# Mutating a minibinder against a GIY-YIG nuclease family protein

The target is a GIY-YIG nuclease family protein from Betaproteobacteria, or possibly one domain of it.

Target sequence: MDTGSYYVFGLGSGADDLHYIGWTEKSPGREPQQIYSDLAGSGRDDVARWVTQALDSGAIDIFEIETARSAEDARECAQFWGEYYRWLGLEVKAVLC

Starting binder sequence: SGLSAEEPLRMVLAAPVESLAEARAFMAEVLRMQGRDPYDEEEVDAAVDMLHLMKERDRRRQQ

Predicted starting complex, target first:
């Protein structure tokens, strides 16, 4: 088991809706509810409000984009994927970190 | 589930684009597949910049 894994994730309300890109030390595939809880309790009011509303409506989905070697690497990866998905035409509202 | 982030990256990194003309032709086809105008010079230029960023990122991460 790779202790200290860093996961870069996409967060949205469906396959064609990618609202946020960020990173976490929790597995999006195994622990999605814990990640939602972390974000709903975050110091970023806009993110917390969106996640709370998305959870309430049931229109929330998170997926792993890739793993990273460190928090700094995860931040750089998240920034790259933000540029990539915006280039694809998705309205990524923010890159978290 | 979610978006297929790995497929476009693999396509670009596997593409044998050795010249600007090849890069432009390849990315124009990518734009067409996205329903975007493959003849829009600004879009093609931005797409080629993205291809460069993807290949450089991949090179740095292989170290």
């Amino acid at each position: 088991m790779d202790t200290g894994s860093y996961y870069v994730f996409g967060l949205g309300s469906g396959a064609d809706d990618l609202h946020y890109i960020g990173w976490t030390e929790k597995s999006p595939g195994r622990e999605p509810q814990q990640i939602y809880s972390d974000l709903a309790g975050s110091g970023r009011d806009d993110v917390a409000r969106w996640v709370t509303q998305a959870l309430d409506s049931g229109a929330i989905d998170i997926f792993e984009i890739e793993t990273a070697r460190s928090a700094e690497d995860a931040r750089e990866c998240a920034q790259f994927w933000g540029e990539y998905y915006r280039w694809l035409g998705l309205e990524v509202k923010a890159v978290l970190c | 589930s979610g978006l297929s982030a790995e497929e476009p990256l693999r396509m670009v990194l596997a593409a044998p684009v050795e010249s600007l003309a090849e890069a432009r032709a390849f990315m124009a086809e990518v734009l067409r597949m996205q329903g975007r105008d493959p003849y829009d010079e600004e879009e093609v230029d931005a797409a080629v910049d993205m291809l460069h960023l993807m290949k450089e990122r991949d090179r740095r991460r292989q170290q």

All structures and binding effects here are computational predictions, not experimental measurements.

1. The first variant carries M50L in the binder's third helix, where Met50 rests against the target's Glu83, Tyr84 and Trp87. The mutation is predicted to impair binding, so the starting sequence remains the working design. The model cannot place this variant on the target with confidence, which leaves its contacts unknown. Leucine is hydrophobic and close to methionine in size, so the likely difficulty is shape: it branches where methionine runs on as a flexible chain.

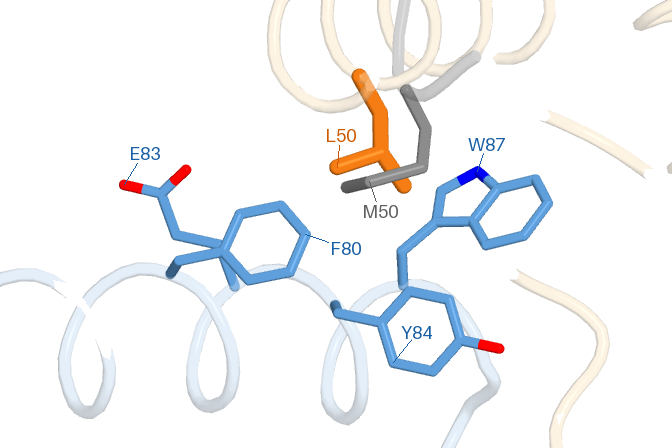
M50L beside the target's Phe80, Glu83, Tyr84 and Trp87, with the old side chain in gray, the new one in orange and target residues in blue. Dashes in these pictures mark polar contacts in a single prediction; a bond that most other predictions lack is treated as absent in the text.

2. M50R puts a long, positively charged side chain in place of the same methionine, next to the target's Glu83, Tyr84 and Trp87. By the model, this variant is less likely to bind, and Met50 stays. No reliable binding pose emerges. Arginine could in principle pair with Glu83, but the cost of partly burying its charge may outweigh any such gain.

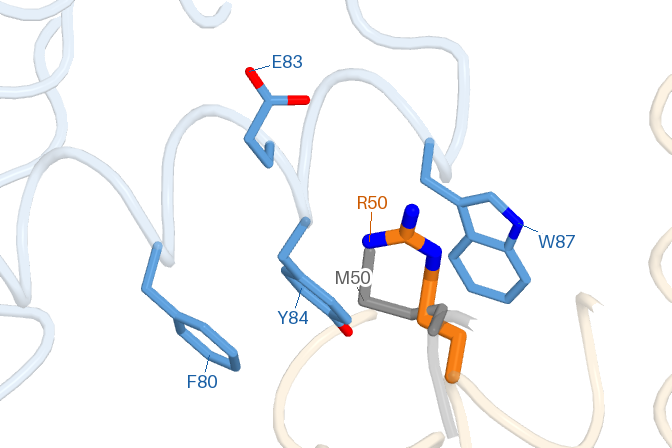
M50R with the target's Phe80, Glu83, Tyr84 and Trp87.

3. With M50Q, the methionine touching the target's Glu83, Tyr84 and Trp87 becomes a neutral, polar residue of similar length. This is predicted to destabilize the complex and is not kept. The variant's placement is again uncertain. Reach alone seems insufficient here, probably because an amide suits the aromatic rings less well than methionine's nonpolar, sulfur-containing tip.

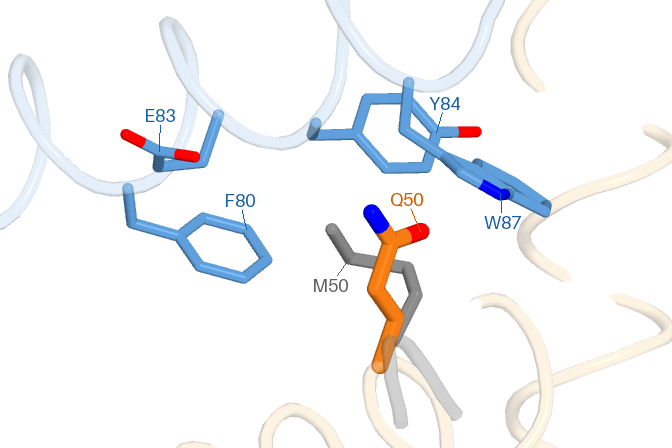
M50Q laid onto the working design's pose, with the target's Phe80, Glu83, Tyr84 and Trp87.

4. S1P changes the binder's first residue, a loop serine that only grazes the target's Phe63. The mutation is predicted to improve binding and joins the working design. Pro1 settles against Ala15 in a target loop. Its ring is more rigid and less polar than serine, which may help the end of the chain make this small hydrophobic contact.

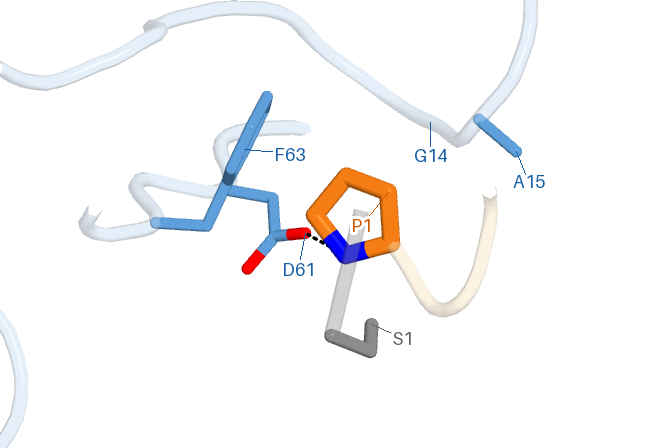
S1P with the target's Gly14, Ala15, Asp61 and Phe63.

5. Near the end of the binder's third helix, R61P replaces an arginine that forms salt bridges with the target's Glu66 and Asp73. It is predicted to be severely damaging, and the working design keeps Arg61. The model offers no dependable picture of this complex. Proline has no charge to pair with those acids and lacks the backbone NH that a helix uses for hydrogen bonding. Either could contribute, and this variant cannot separate the two.

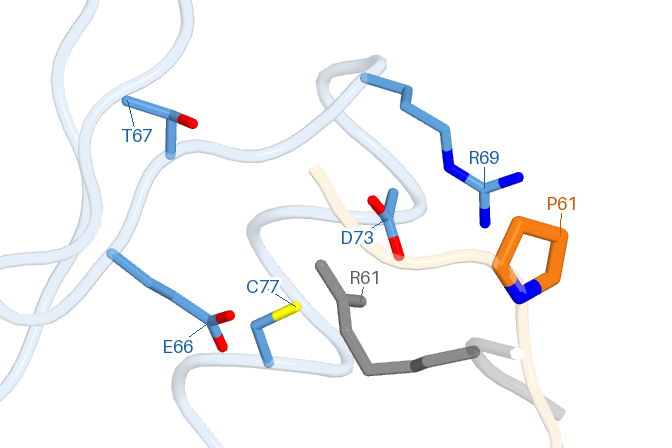
R61P with the target's Glu66, Thr67, Arg69, Asp73 and Cys77.

6. M50A shortens the binder side chain that lies against the target's Glu83, Tyr84 and Trp87 to a methyl group. The model rates this variant far less likely to bind than the working design, so it is set aside. Its contacts cannot be assigned with confidence, but alanine is probably too small to cover the surface that methionine spans.

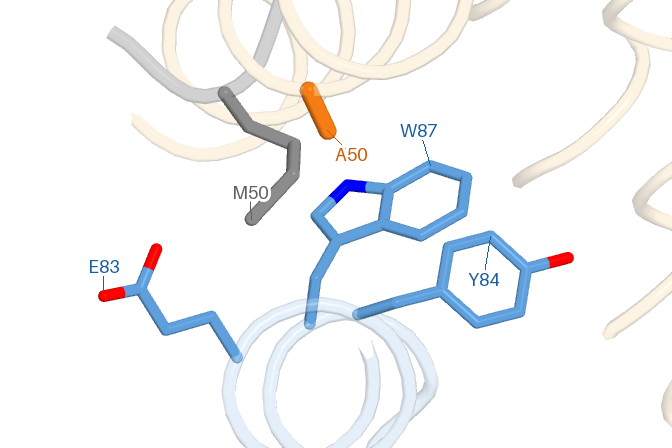
M50A with the target's Glu83, Tyr84 and Trp87.

7. R57V alters another third-helix residue, an arginine that pairs with the target's Glu66 through a salt bridge and leans on Phe80 and Trp81. The complex is predicted to be greatly destabilized, so the mutation is dropped. The binder finds no well-defined position on the target. Valine is short, cannot hydrogen-bond through its side chain and is a relatively poor helix former, any of which might explain the loss.

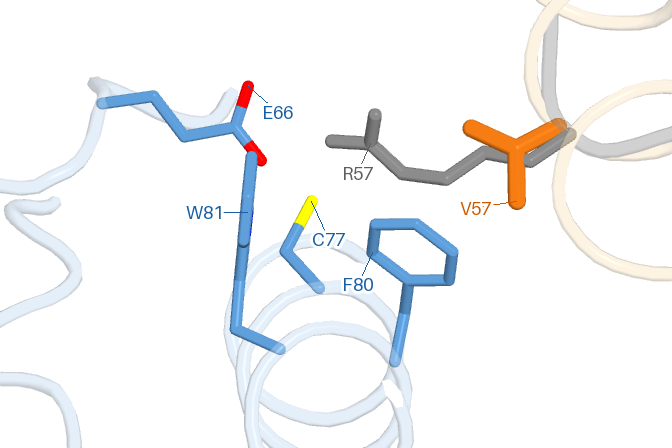
R57V laid onto the working design's pose, with the target's Glu66, Cys77, Phe80 and Trp81.

8. In the binder's first helix, L9Y replaces a leucine that contacts the target's Trp81 and Tyr84 and makes a backbone hydrogen bond to Tyr84. The mutation is predicted to be advantageous, and the working design becomes S1P/L9Y. Tyr9 preserves those interactions and also reaches the target's Phe80. Nearby, binder Pro8 gains contact with target Trp87, while binder Ala5 loses contact with target Tyr85. The likely benefit is that a broad ring covers more of this aromatic patch than leucine can.

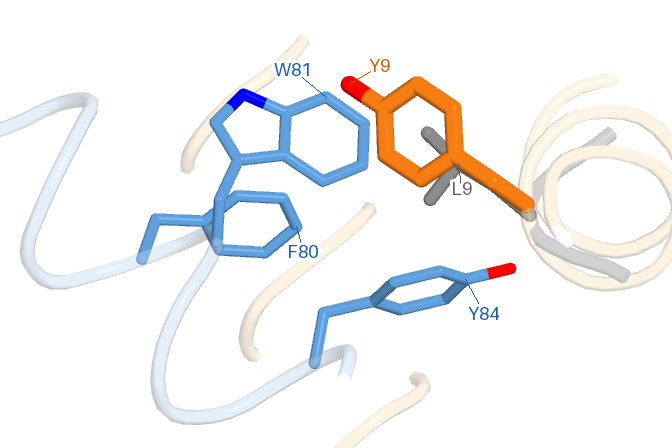
L9Y with the target's Phe80, Trp81 and Tyr84.

9. A5L enlarges a first-helix alanine that makes a backbone hydrogen bond to the target's Tyr84. The mutation is predicted to be tolerated, with no clear gain, so Ala5 stays. Leu5 keeps the hydrogen bond and adds packing against the target's Tyr85 and Leu88. Binder Glu6 also gains a hydrogen bond to Tyr85, while binder Arg61 loses a backbone hydrogen bond to target Arg69. These changes may offset each other, or the added contacts may simply be worth little.

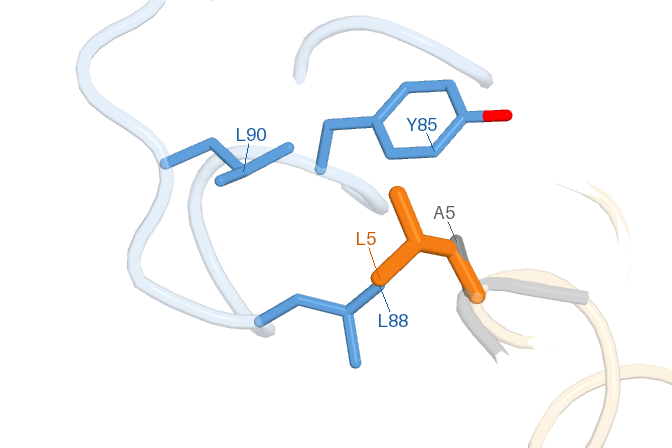
A5L with the target's Tyr85, Leu88 and Leu90.

10. R60M removes the charge from a third-helix arginine that just brushes the target's Arg69. Binding is predicted to be impaired, and Arg60 is retained. Met60 makes no consistent contact with the target. Binder Pro8 and Arg57 lose their packing on target Trp87 and Trp81, respectively, although binder Ala5 regains target Tyr85. The faint original contact does not explain the result. One possibility is that the positive charge helps near the target's acidic residues.

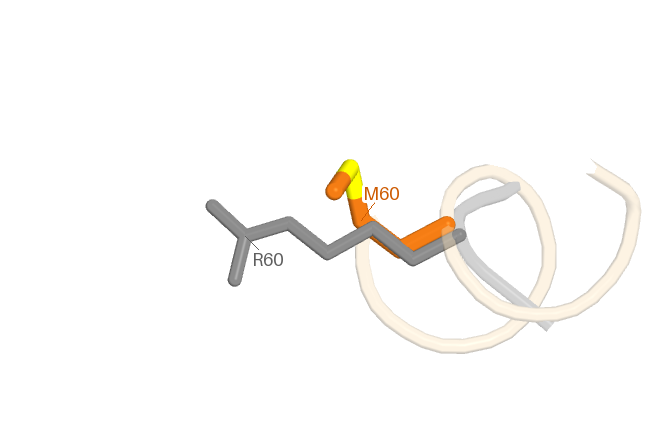
R60M on the binder, with no target residue close enough to be drawn.

11. R57H puts a compact ring in place of the binder arginine that bridges to the target's Glu66 and lies against Phe80 and Trp81. By the model, this variant is more likely to bind, making S1P/L9Y/R57H the working design. His57 hydrogen-bonds to Glu66, keeps the contact with Phe80 and trades Trp81 for the target's Cys77. Binder Arg61 gains a hydrogen bond to the backbone of target Thr67 and loses its backbone hydrogen bond to target Arg69. Histidine may fit well because it combines a polar partner for Glu66 with a flat face for packing.

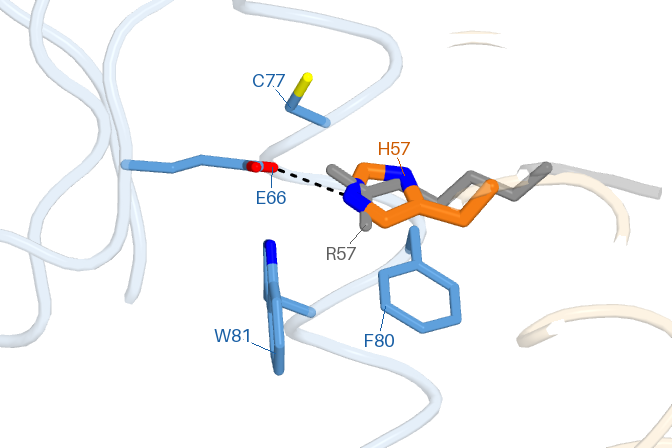
R57H with the target's Glu66, Cys77, Phe80 and Trp81.

12. E6D shortens a glutamate in the binder's first helix that has only glancing contact with the target's Tyr84 and Tyr85. Predicted binding is essentially unchanged, and the working design keeps Glu6. Asp6 skims Tyr84 alone. The charge is the same, and the lost reach probably matters little at the edge of the interface.

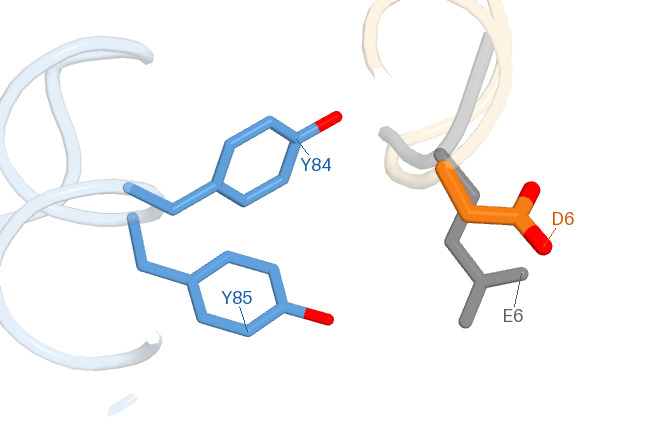
E6D with the target's Tyr84 and Tyr85.

13. E6A takes away both the charge and most of the side chain of that glutamate, which lightly touches the target's Tyr84 and Tyr85. This too is predicted to be tolerated without benefit, and it is not carried forward. Ala6 remains in marginal contact with Tyr84. Together with E6D, the result suggests that the interface depends on neither the length nor the charge of this residue.

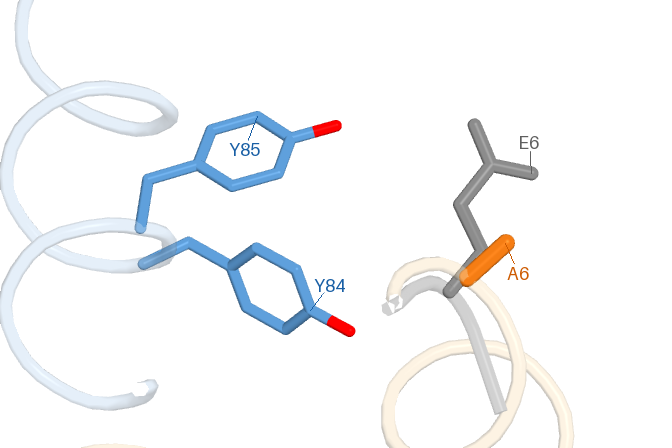
E6A with the target's Tyr84 and Tyr85.

14. R36I falls in a binder loop, where arginine donates a hydrogen bond to the backbone of the target's Trp87. The mutation is predicted to impair binding sharply, so Arg36 stays. Ile36 has no lasting contact with the target, and binder Pro8 shifts from target Trp87 to Leu88. Isoleucine's side chain cannot donate a hydrogen bond, so the mutation probably removes a tether that helps position the binder around Trp87.

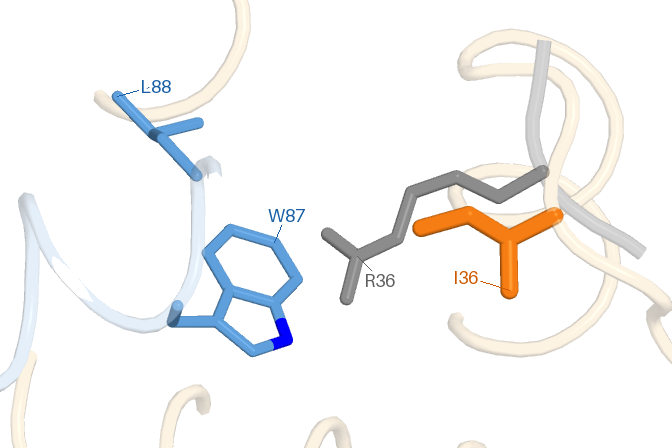
R36I with the target's Trp87 and Leu88.

15. M50I substitutes a branched hydrophobic residue for the binder methionine seated against the target's Glu83, Tyr84 and Trp87. It is predicted to be highly damaging, and the working design is unchanged. Ile50 still touches the same residues. Binder Pro8 and Met54, however, both lose contact with Trp87, while binder Leu3, Ala5 and Leu53 pick up target Asp16, Tyr84 and Glu83, respectively. A branch close to the backbone may force the neighbors into a poorer arrangement. Every replacement tried here is consistent with a site that prefers a long, unbranched, nonpolar side chain.

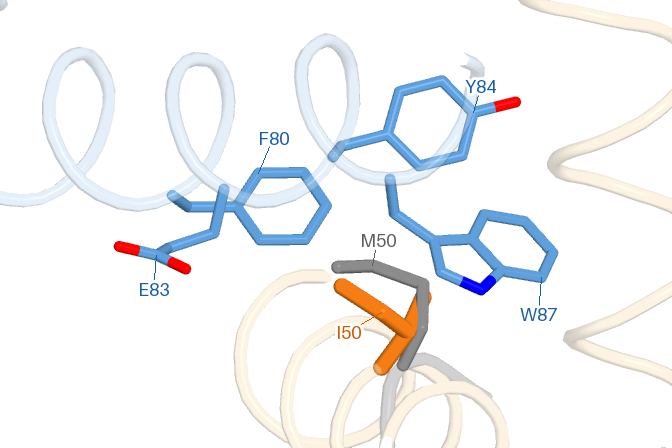
M50I with the target's Phe80, Glu83, Tyr84 and Trp87.

16. H57K introduces a flexible, positively charged side chain where the binder's histidine hydrogen-bonds to the target's Glu66 and sits against Cys77 and Phe80. The mutation is predicted to strongly destabilize the complex, and His57 is kept. Lys57 forms a salt bridge with Glu66 and touches the target's Cys77, Phe80 and Trp81, so its own contacts do not explain the drop. Farther away, binder Pro8 and Met54 lose their contact with target Trp87, while binder Ala5 gains target Tyr85. Lysine may change how the binder sits, at a cost that the salt bridge does not repay.

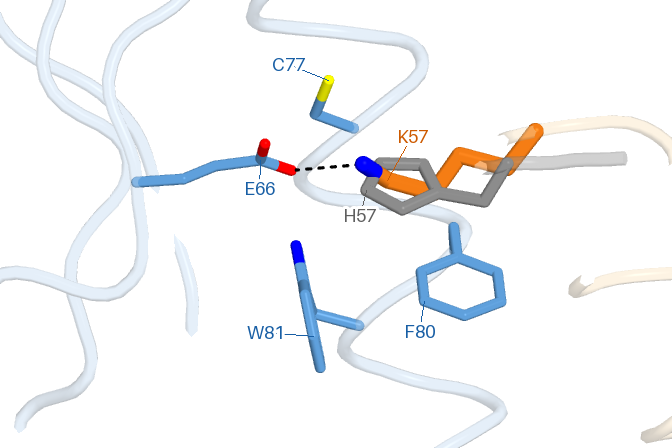
H57K with the target's Glu66, Cys77, Phe80 and Trp81.

The best design overall is S1P/L9Y/R57H. By the model, it is far more likely to bind than the starting sequence, and its interface is predicted with confidence.

Final binder sequence: PGLSAEEPYRMVLAAPVESLAEARAFMAEVLRMQGRDPYDEEEVDAAVDMLHLMKEHDRRRQQ

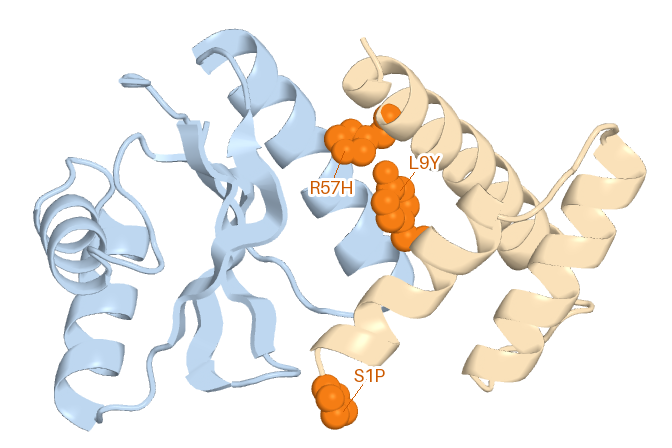
The whole final complex, with the target in pale blue, the binder in pale orange and the side chains that differ from the start as orange spheres.

The predictions favor a binder that closely covers the target's helical aromatic patch of Phe80, Trp81, Tyr84 and Trp87. On the binder, that means an aromatic tyrosine at position 9 and a flexible methionine at position 50, supported by Leu53 and Met54. The target's Trp87 appears central: binder Pro8, Met27, Ala47, Met50 and Met54 surround it, and Arg36 supplies a long hydrogen bond donor for its backbone. Several poorer variants lose packing there, although none isolates that loss as the cause.

Beside the aromatic patch, the model favors polar and basic partners for the target's acids. Histidine is the best residue tried at binder position 57, where a positive charge alone is not enough. Arginine is preferred to the alternatives tried at binder positions 60 and 61. In the final complex, Arg60 forms salt bridges with the target's Asp73 and Glu76, and Arg61 with Glu66. Proline is favored over serine at the binder's first position, though it is not among the main contacts of the final interface, and the mutations at positions 5 and 6 make little difference.

The predictions argue against small, branched or polar replacements for the binder's Met50, valine or lysine at position 57, proline at position 61, and hydrophobic substitutes for Arg36 or Arg60. They also favor judging each side chain by the whole interface, since one that keeps or adds contacts of its own can still disturb the packing elsewhere.